The target is a HipA N-terminal domain-containing protein from Coriobacteriia.

Target sequence: MRQLDVYLGESLIGRIVENRKGGRFEYEQSIVGKLAGRPVLSMAFPAKVRPFGEAKTSAWFNGLLPEGNRRDEVCRSLGVLPYDWIGLLAEIGWECAGAVRVFEHAGG

The binder is an antibody Fv, with its heavy chain (HC) and light chain (LC) each numbered sequentially.

Starting sequences: VH: EVQLVESGGGLVKPGGSLRLSCAASGFTFSSYWMHWVRQTPEKRLEWVATINRYTNATYFPDSVKGRFTISRDNAKNSLYLQMNSLRAEDTAVYYCARLFVRPQPPGGDDMGVWGQGTTVTVSS VL: DIVMTQTPLSLSVTPGQPASISCKSSQRVELLLGRDGLNWYLQKPGQSPQLLIYYASNRASGVPDRFSGSGSGTDFTLKISRVEAEDVGVYYCMQGNYTSFTFGGGTKVEIK

Backbone model:
Amino acid sequence: MRQLDVYLGESLIGRIVENRKGGRFEYEQSIVGKLAGRPVLSMAFPAKVRPFGEAKTSAWFNGLLPEGNRRDEVCRSLGVLPYDWIGLLAEIGWECAGAVRVFEHAGG
Amino acid sequence: EVQLVESGGGLVKPGGSLRLSCAASGFTFSSYWMHWVRQTPEKRLEWVATINRYTNATYFPDSVKGRFTISRDNAKNSLYLQMNSLRAEDTAVYYCARLFVRPQPPGGDDMGVWGQGTTVTVSS
Amino acid sequence: DIVMTQTPLSLSVTPGQPASISCKSSQRVELLLGRDGLNWYLQKPGQSPQLLIYYASNRASGVPDRFSGSGSGTDFTLKISRVEAEDVGVYYCMQGNYTSFTFGGGTKVEIK
């Protein structure tokens, strides 16, 4: 099961945790403790304890990734299936534009 | 500490075969794309093989495509290069390496790594 | 096929003086999201290559501040602000994406 770390600038704000329900974003407890109810990742992602649903998570994070023909080219180069947005983020999430960057969780 | 140690180099005749090994330690081997790079007697560096971490898909330059194969055994933390139909121009020091370096998140220190190399000499 | 051209082929530098090495590519050296996939390596005498600069301008961990990388697209430069005795060796640029890599021919740096 895969896990990704989500940074806003230099701060770890949360993680994407893959389970049988898919990949779901959840905030770090310290973020929720300080900012409960406030938008941190985006206006649609207020700080809360429960993980966000897979559909909402995947829709937002796919917005950081290439689309259409460019996505197909990138995925062929990397050997990643085009619909595997978690796998694609694990490879190129560090390159993402803007303040949000995504890294594969160091499992040891 | 992250280490890569190559072995299996030696003297071989043209047309012969040789298998190189690379023992990895200090990192989660299965999480990384792995590479072989060679250094010719003229000190030129040439990439010779890549294996990805997802599907074990492999990539080669035209100079070795069809003659070399790359493989990995994640259970043994080992990378291999099978070299067939060897030519004099394959004479080089062969390095096991992690060539593609993704920036670490804050607090990480996992950077690109090269082994010490193993010498292959192809000569009559 | 991308060709990487390094100049000069060798440098002989007085200790404490600056050094500059050029790396030019025949095509743009872009990663998948547009970052420059250009690294610099130093091979000290008797050693394997070691990473100095990644993605044009980022110093690898433990690399002194006197090393800096710059450039974009097809033209890249490595600068050493004050060459020290420990900086001798051969410097290589490398372009790479995830699946294909090309090295420059190398630049030998010596102390006068």

The site spans the target's helical residues Leu78, Glu91, Ile92, Trp94 and Glu95, strand residues Tyr7, Phe103 and Glu104, and nearby loops. All structures and binding effects here are computed, not measured.

## Round 1: LC position 33

Would the LC L33E variant be a stronger or a weaker candidate for binding?

Prediction: Weaker, it seems. LC Leu33 rests against target Pro66, Ile92 and Glu95, and its backbone hydrogen-bonds to Glu95. With glutamate, the complex cannot be modelled reliably. An acid probably suits neither the hydrophobic neighbours nor the negative Glu95.

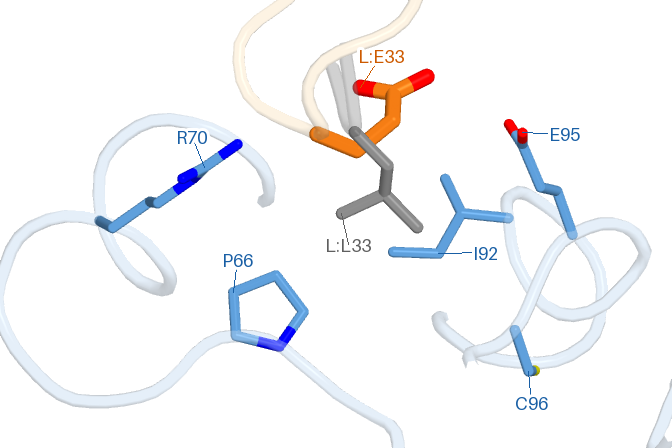
LC L33E, old side chain gray and new orange, with target Pro66, Ile92 and Glu95 in blue. Dashes in these pictures mark polar contacts in a single prediction; the description keeps to bonds found in a majority of the models.

## Round 2: HC positions 100 and 104

Does HC F100L + Q104A make this a weaker binder?

Prediction: Not weaker, just equivalent. HC position 100 has no lasting contact either way, and position 104 only grazes target Phe103. Elsewhere, a salt bridge appears and two backbone hydrogen bonds disappear. The start remains the running best.

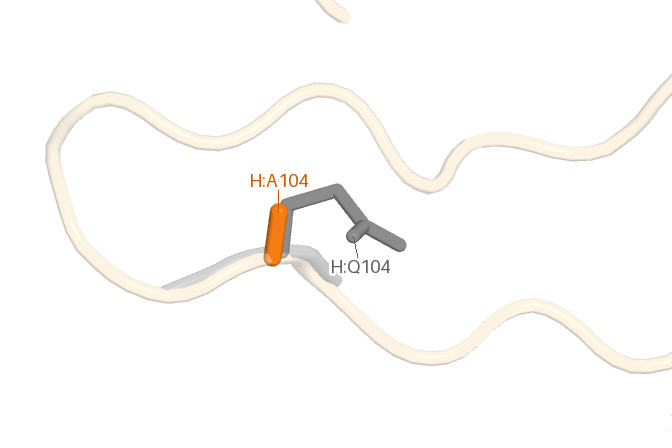
HC Q104A, with no target residue near enough to draw.

## Round 3: HC position 53 and LC position 35

Does HC R53S + LC R35P improve affinity?

Prediction: No, affinity drops. HC Arg53 forms salt bridges with target Glu91 and Glu104, while LC Arg35 lies against target Trp94 and Glu95. Without these arginines, the antibody's placement is uncertain, and either mutation could be responsible.

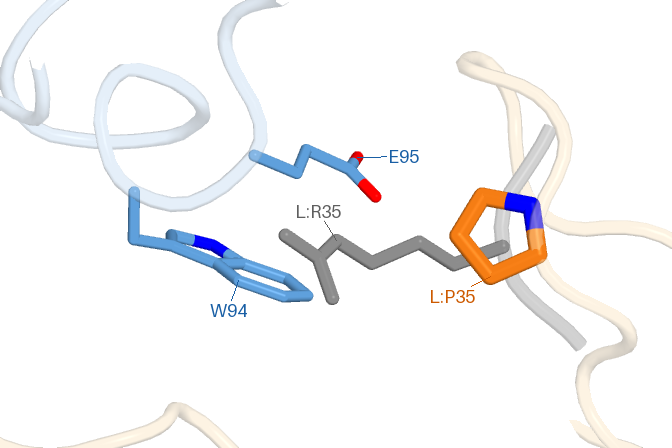
LC R35P beside target Trp94 and Glu95.

## Round 4: HC position 53

What consequence does HC R53Y have for binding?

Prediction: Binding becomes weaker. Again no dependable complex emerges, this time from changing HC Arg53 alone. Neutral tyrosine cannot form salt bridges with the two target glutamates, which suggests that the charge matters.

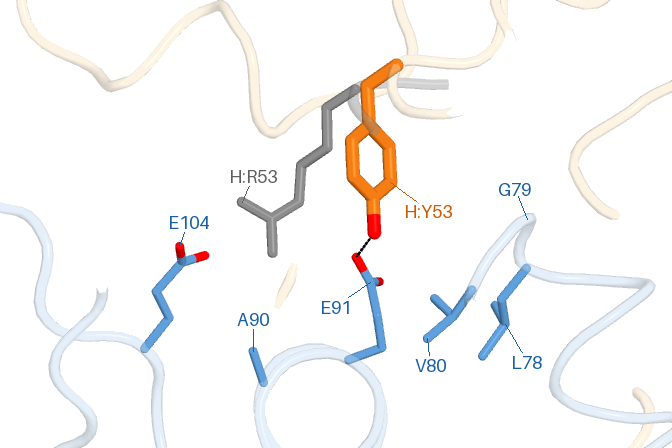
HC R53Y near target Ala90, Glu91 and Glu104.

## Round 5: HC position 54

Is HC Y54R expected to enhance or reduce affinity?

Prediction: It is expected to enhance it. The tyrosine touches target Val80, Gly87 and Glu91, hydrogen-bonding to the last two. Arginine keeps the Val80 contact and forms a salt bridge with Glu91, plausibly a better match for this acidic patch. Three hydrogen bonds also appear elsewhere, and the variant becomes the running best.

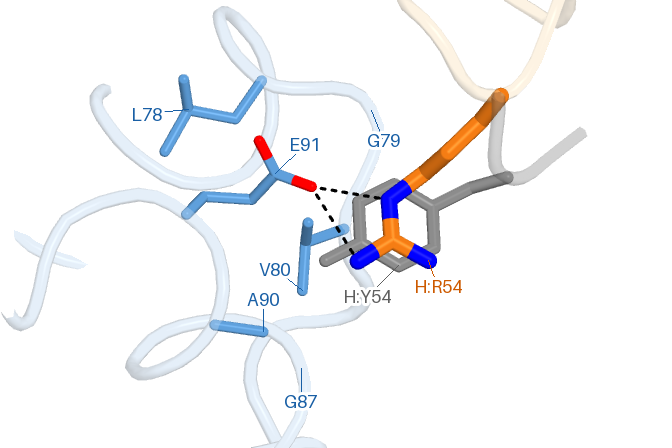
HC Y54R with target Val80, Gly87 and Glu91.

## Round 6: HC position 104

Should HC Q104R be considered a downgrade from the running best?

Prediction: No, essentially a lateral move. Glutamine only brushes target Phe103. Arginine lies against Phe103 and Ala106, pairs with Asp5 and hydrogen-bonds to the Glu104 backbone, while HC Pro106 loses target Glu10. The contacts do not explain the lack of gain, and the mutation is set aside.

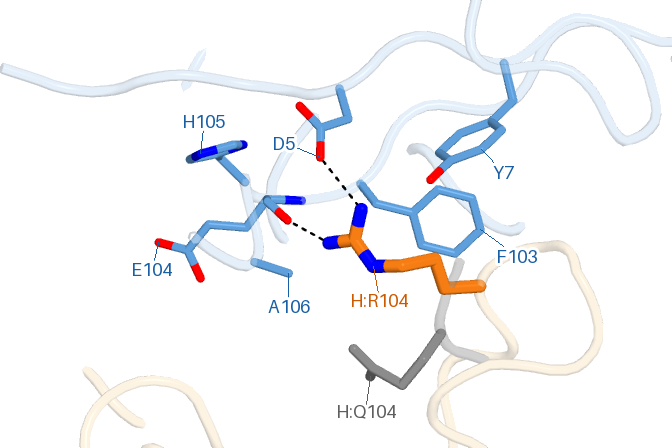
HC Q104R among target Asp5, Phe103, Glu104 and Ala106.

## Round 7: HC position 53 and LC position 32

Would HC R53K + LC L32H be a stronger or a weaker candidate?

Prediction: Weaker, it seems. Lysine keeps the salt bridge to target Glu104 but loses Glu91, perhaps because it lacks arginine's broad charged tip. Histidine touches target Ile92, giving up the leucine's contact with Leu78 and its backbone hydrogen bonds to Arg70 and Glu95. The two effects cannot be separated.

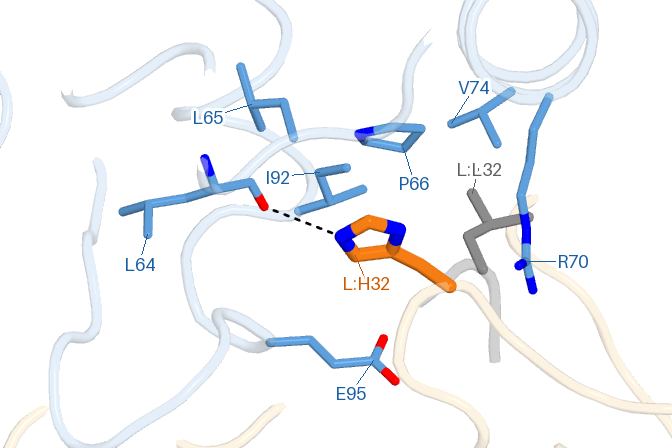
LC L32H near target Arg70, Ile92 and Glu95.

## Round 8: HC positions 31 and 104

Might HC S31R + Q104R make the antibody a weaker binder?

Prediction: Not weaker; stronger, in fact. HC Arg31 skims target His105 and Ala106, where serine had no steady partner, and position 104 trades a faint contact with Phe103 for one with Ala106. Packing is also gained at target Gly79, Glu91 and Ile92, though two other contacts go.

Q104R alone made no difference, which points to S31R or the combination, but such light contacts explain little. Both mutations are carried forward.

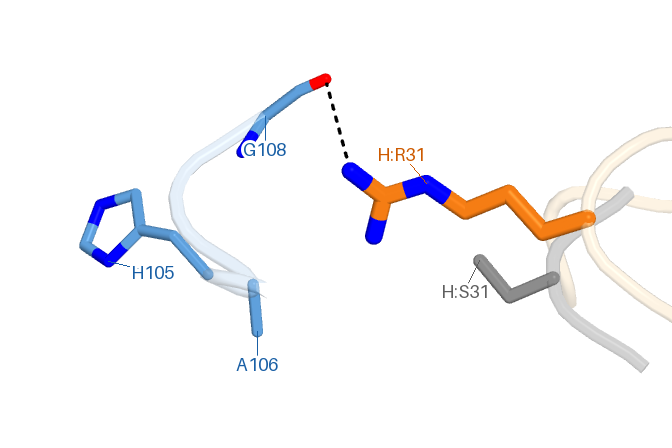
HC S31R beside target His105 and Ala106.

## Round 9: HC positions 31 and 100

Does HC R31S + F100L improve affinity for the target?

Prediction: No, affinity is steady. Serine gives up the arginine's light contacts, and leucine loses the contact that HC Phe100 now makes with target Trp94. Neither seems essential, which cautions against crediting HC Arg31 alone for the previous gain. The running best stays.

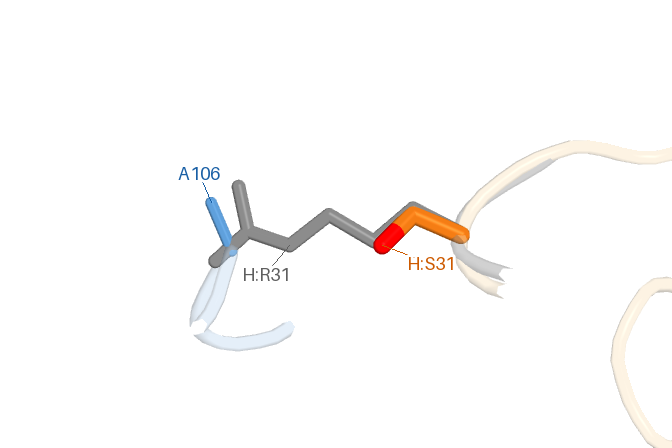
HC R31S near target Ala106, with the old binder laid onto the new pose.

## Round 10: HC position 106 and LC position 31

What does HC P106I + LC L31R do to binding?

Prediction: Binding becomes weaker. Isoleucine meets target Tyr7 more fully than proline does, but arginine loses the leucine's hold on target Trp94 and Glu95. HC Arg102 also leaves Trp94. Reduced packing around this ring may be the cost, although neither mutation is tested alone.

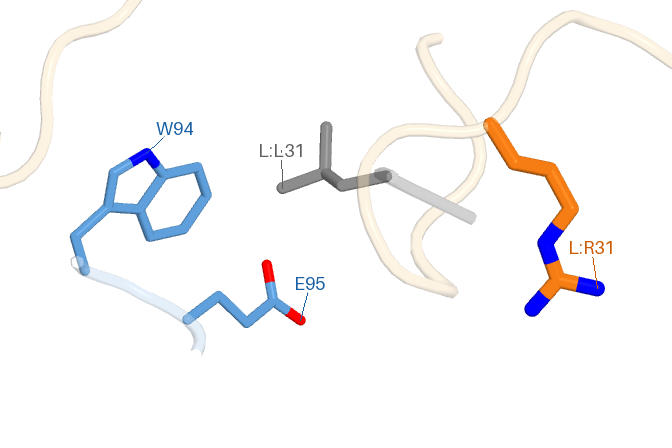
LC L31R with target Trp94 and Glu95.

## Round 11: LC position 34

Is LC G34L expected to be affinity-enhancing or affinity-reducing?

Prediction: Expected to be reducing. Glycine grazes target Glu95, and leucine adds only a brush with Trp94, while LC Leu31 loses its packing against both. The loop may need glycine's small size or flexibility to position that leucine.

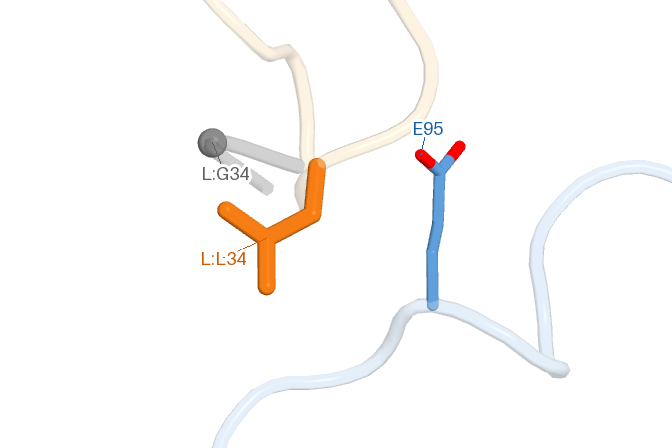
LC G34L beside target Glu95.

## Round 12: HC position 52 and LC position 31

Is HC N52Y + LC L31A a downgrade from the running best?

Prediction: Yes, a downgrade. Tyrosine leans on target Leu78 but forfeits the asparagine's hydrogen bond to its backbone. Alanine, shorter than leucine, loses target Trp94 and scarcely reaches Arg70 and Glu95. Either loss could account for the result.

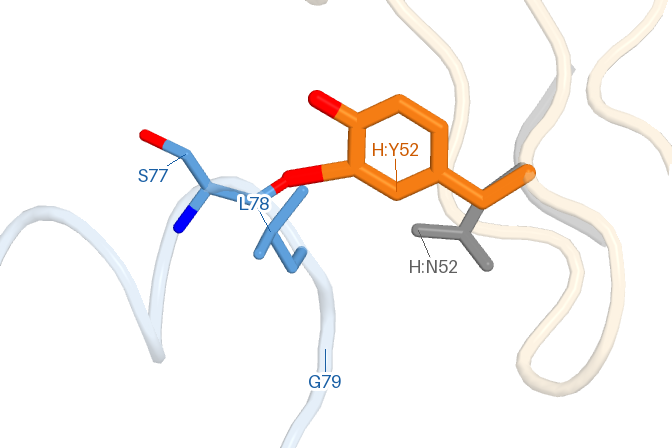
HC N52Y near target Ser77, Leu78 and Gly79.

## Round 13: HC position 101

Would the HC V101I variant be a stronger or a weaker candidate?

Prediction: Neither; it seems equivalent. Valine has no stable contact, and the slightly longer isoleucine just reaches target Trp94. HC Pro103 and Pro105 pick up contacts with target Arg101 without evident benefit, so valine stays.

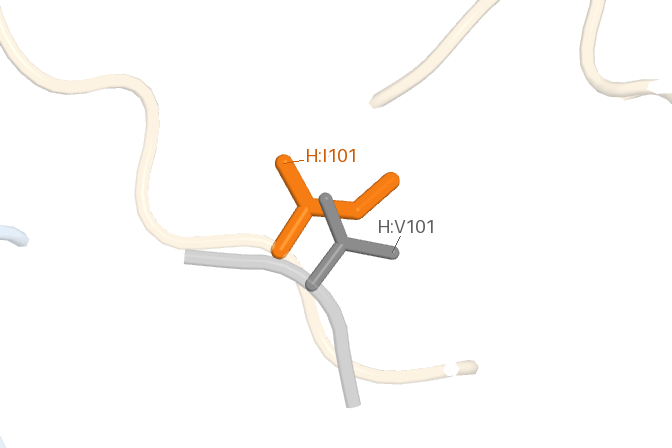
HC V101I, with no target residue close enough to show.

## Round 14: HC position 107 and LC position 33

Does HC G107P + LC L33F make this a weaker binder?

Prediction: Not weaker; far stronger, in fact. Phenylalanine meets the same target residues as leucine (Pro66, Ile92, Glu95 and Cys96), without the backbone hydrogen bond to Glu95. HC position 107 has no steady contact before or after. Elsewhere, HC Arg53 gains a hydrogen bond to the target's Ala90 backbone, while HC Arg54 loses its packing.

The larger ring may fill the hydrophobic patch better, and proline may stiffen its loop, but their contributions are not isolated. Both are kept.

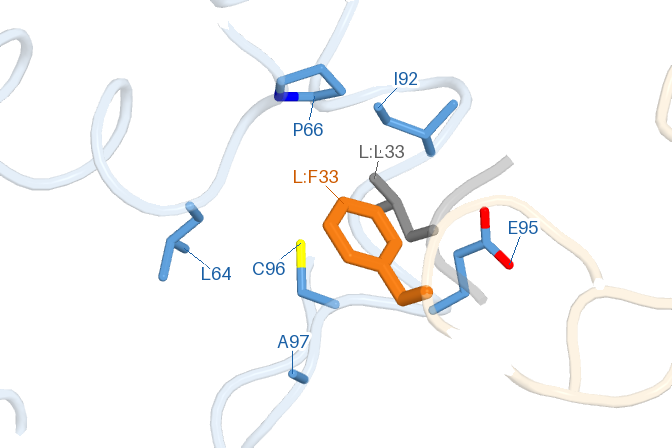
LC L33F among target Pro66, Ile92, Glu95 and Cys96.

## What this target wants

The overall best design carries HC S31R + Y54R + Q104R + G107P and LC L33F. It is predicted to bind far better than the start, with a confidently modelled interface.

Final sequences: VH: EVQLVESGGGLVKPGGSLRLSCAASGFTFSRYWMHWVRQTPEKRLEWVATINRRTNATYFPDSVKGRFTISRDNAKNSLYLQMNSLRAEDTAVYYCARLFVRPRPPPGDDMGVWGQGTTVTVSS VL: DIVMTQTPLSLSVTPGQPASISCKSSQRVELLFGRDGLNWYLQKPGQSPQLLIYYASNRASGVPDRFSGSGSGTDFTLKISRVEAEDVGVYYCMQGNYTSFTFGGGTKVEIK

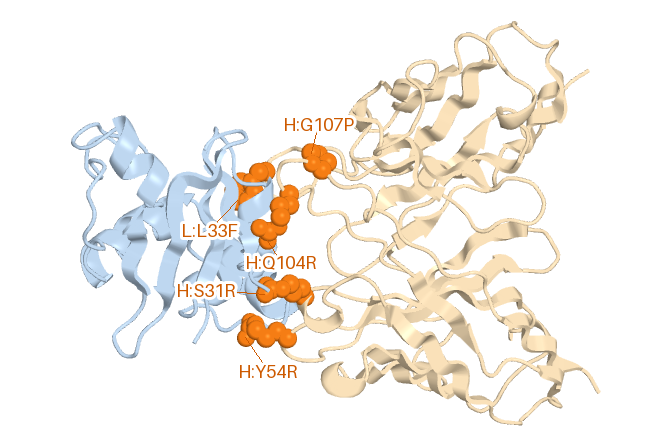
The final complex, target pale blue and binder pale orange, with side chains that differ from the start as orange spheres.

The predictions favor arginine facing the target's acids, most clearly at HC 53, which bridges Glu91 and Glu104. In the final model, HC Arg102 also pairs with target Glu91, and HC Arg104 with Asp5. Arginine at HC 54 helps when introduced, although it ends up near the like-charged target Arg2 with no salt bridge.

They also favor sizeable hydrophobic side chains at LC 31 to 33: leucine against target Trp94, leucine against Val74 and Ile92, and phenylalanine against Pro66 and Ile92, the last together with proline at HC 107. The aromatic HC Trp33 and LC Tyr98 cover target Leu78, though neither is varied, and HC Asn52 hydrogen-bonds to its backbone.

The predictions argue against an acid at LC 33 and bulk at LC 34, against replacing HC Arg53 and, from paired mutations only, against replacing LC Leu31. Extra contacts alone do not ensure a predicted gain.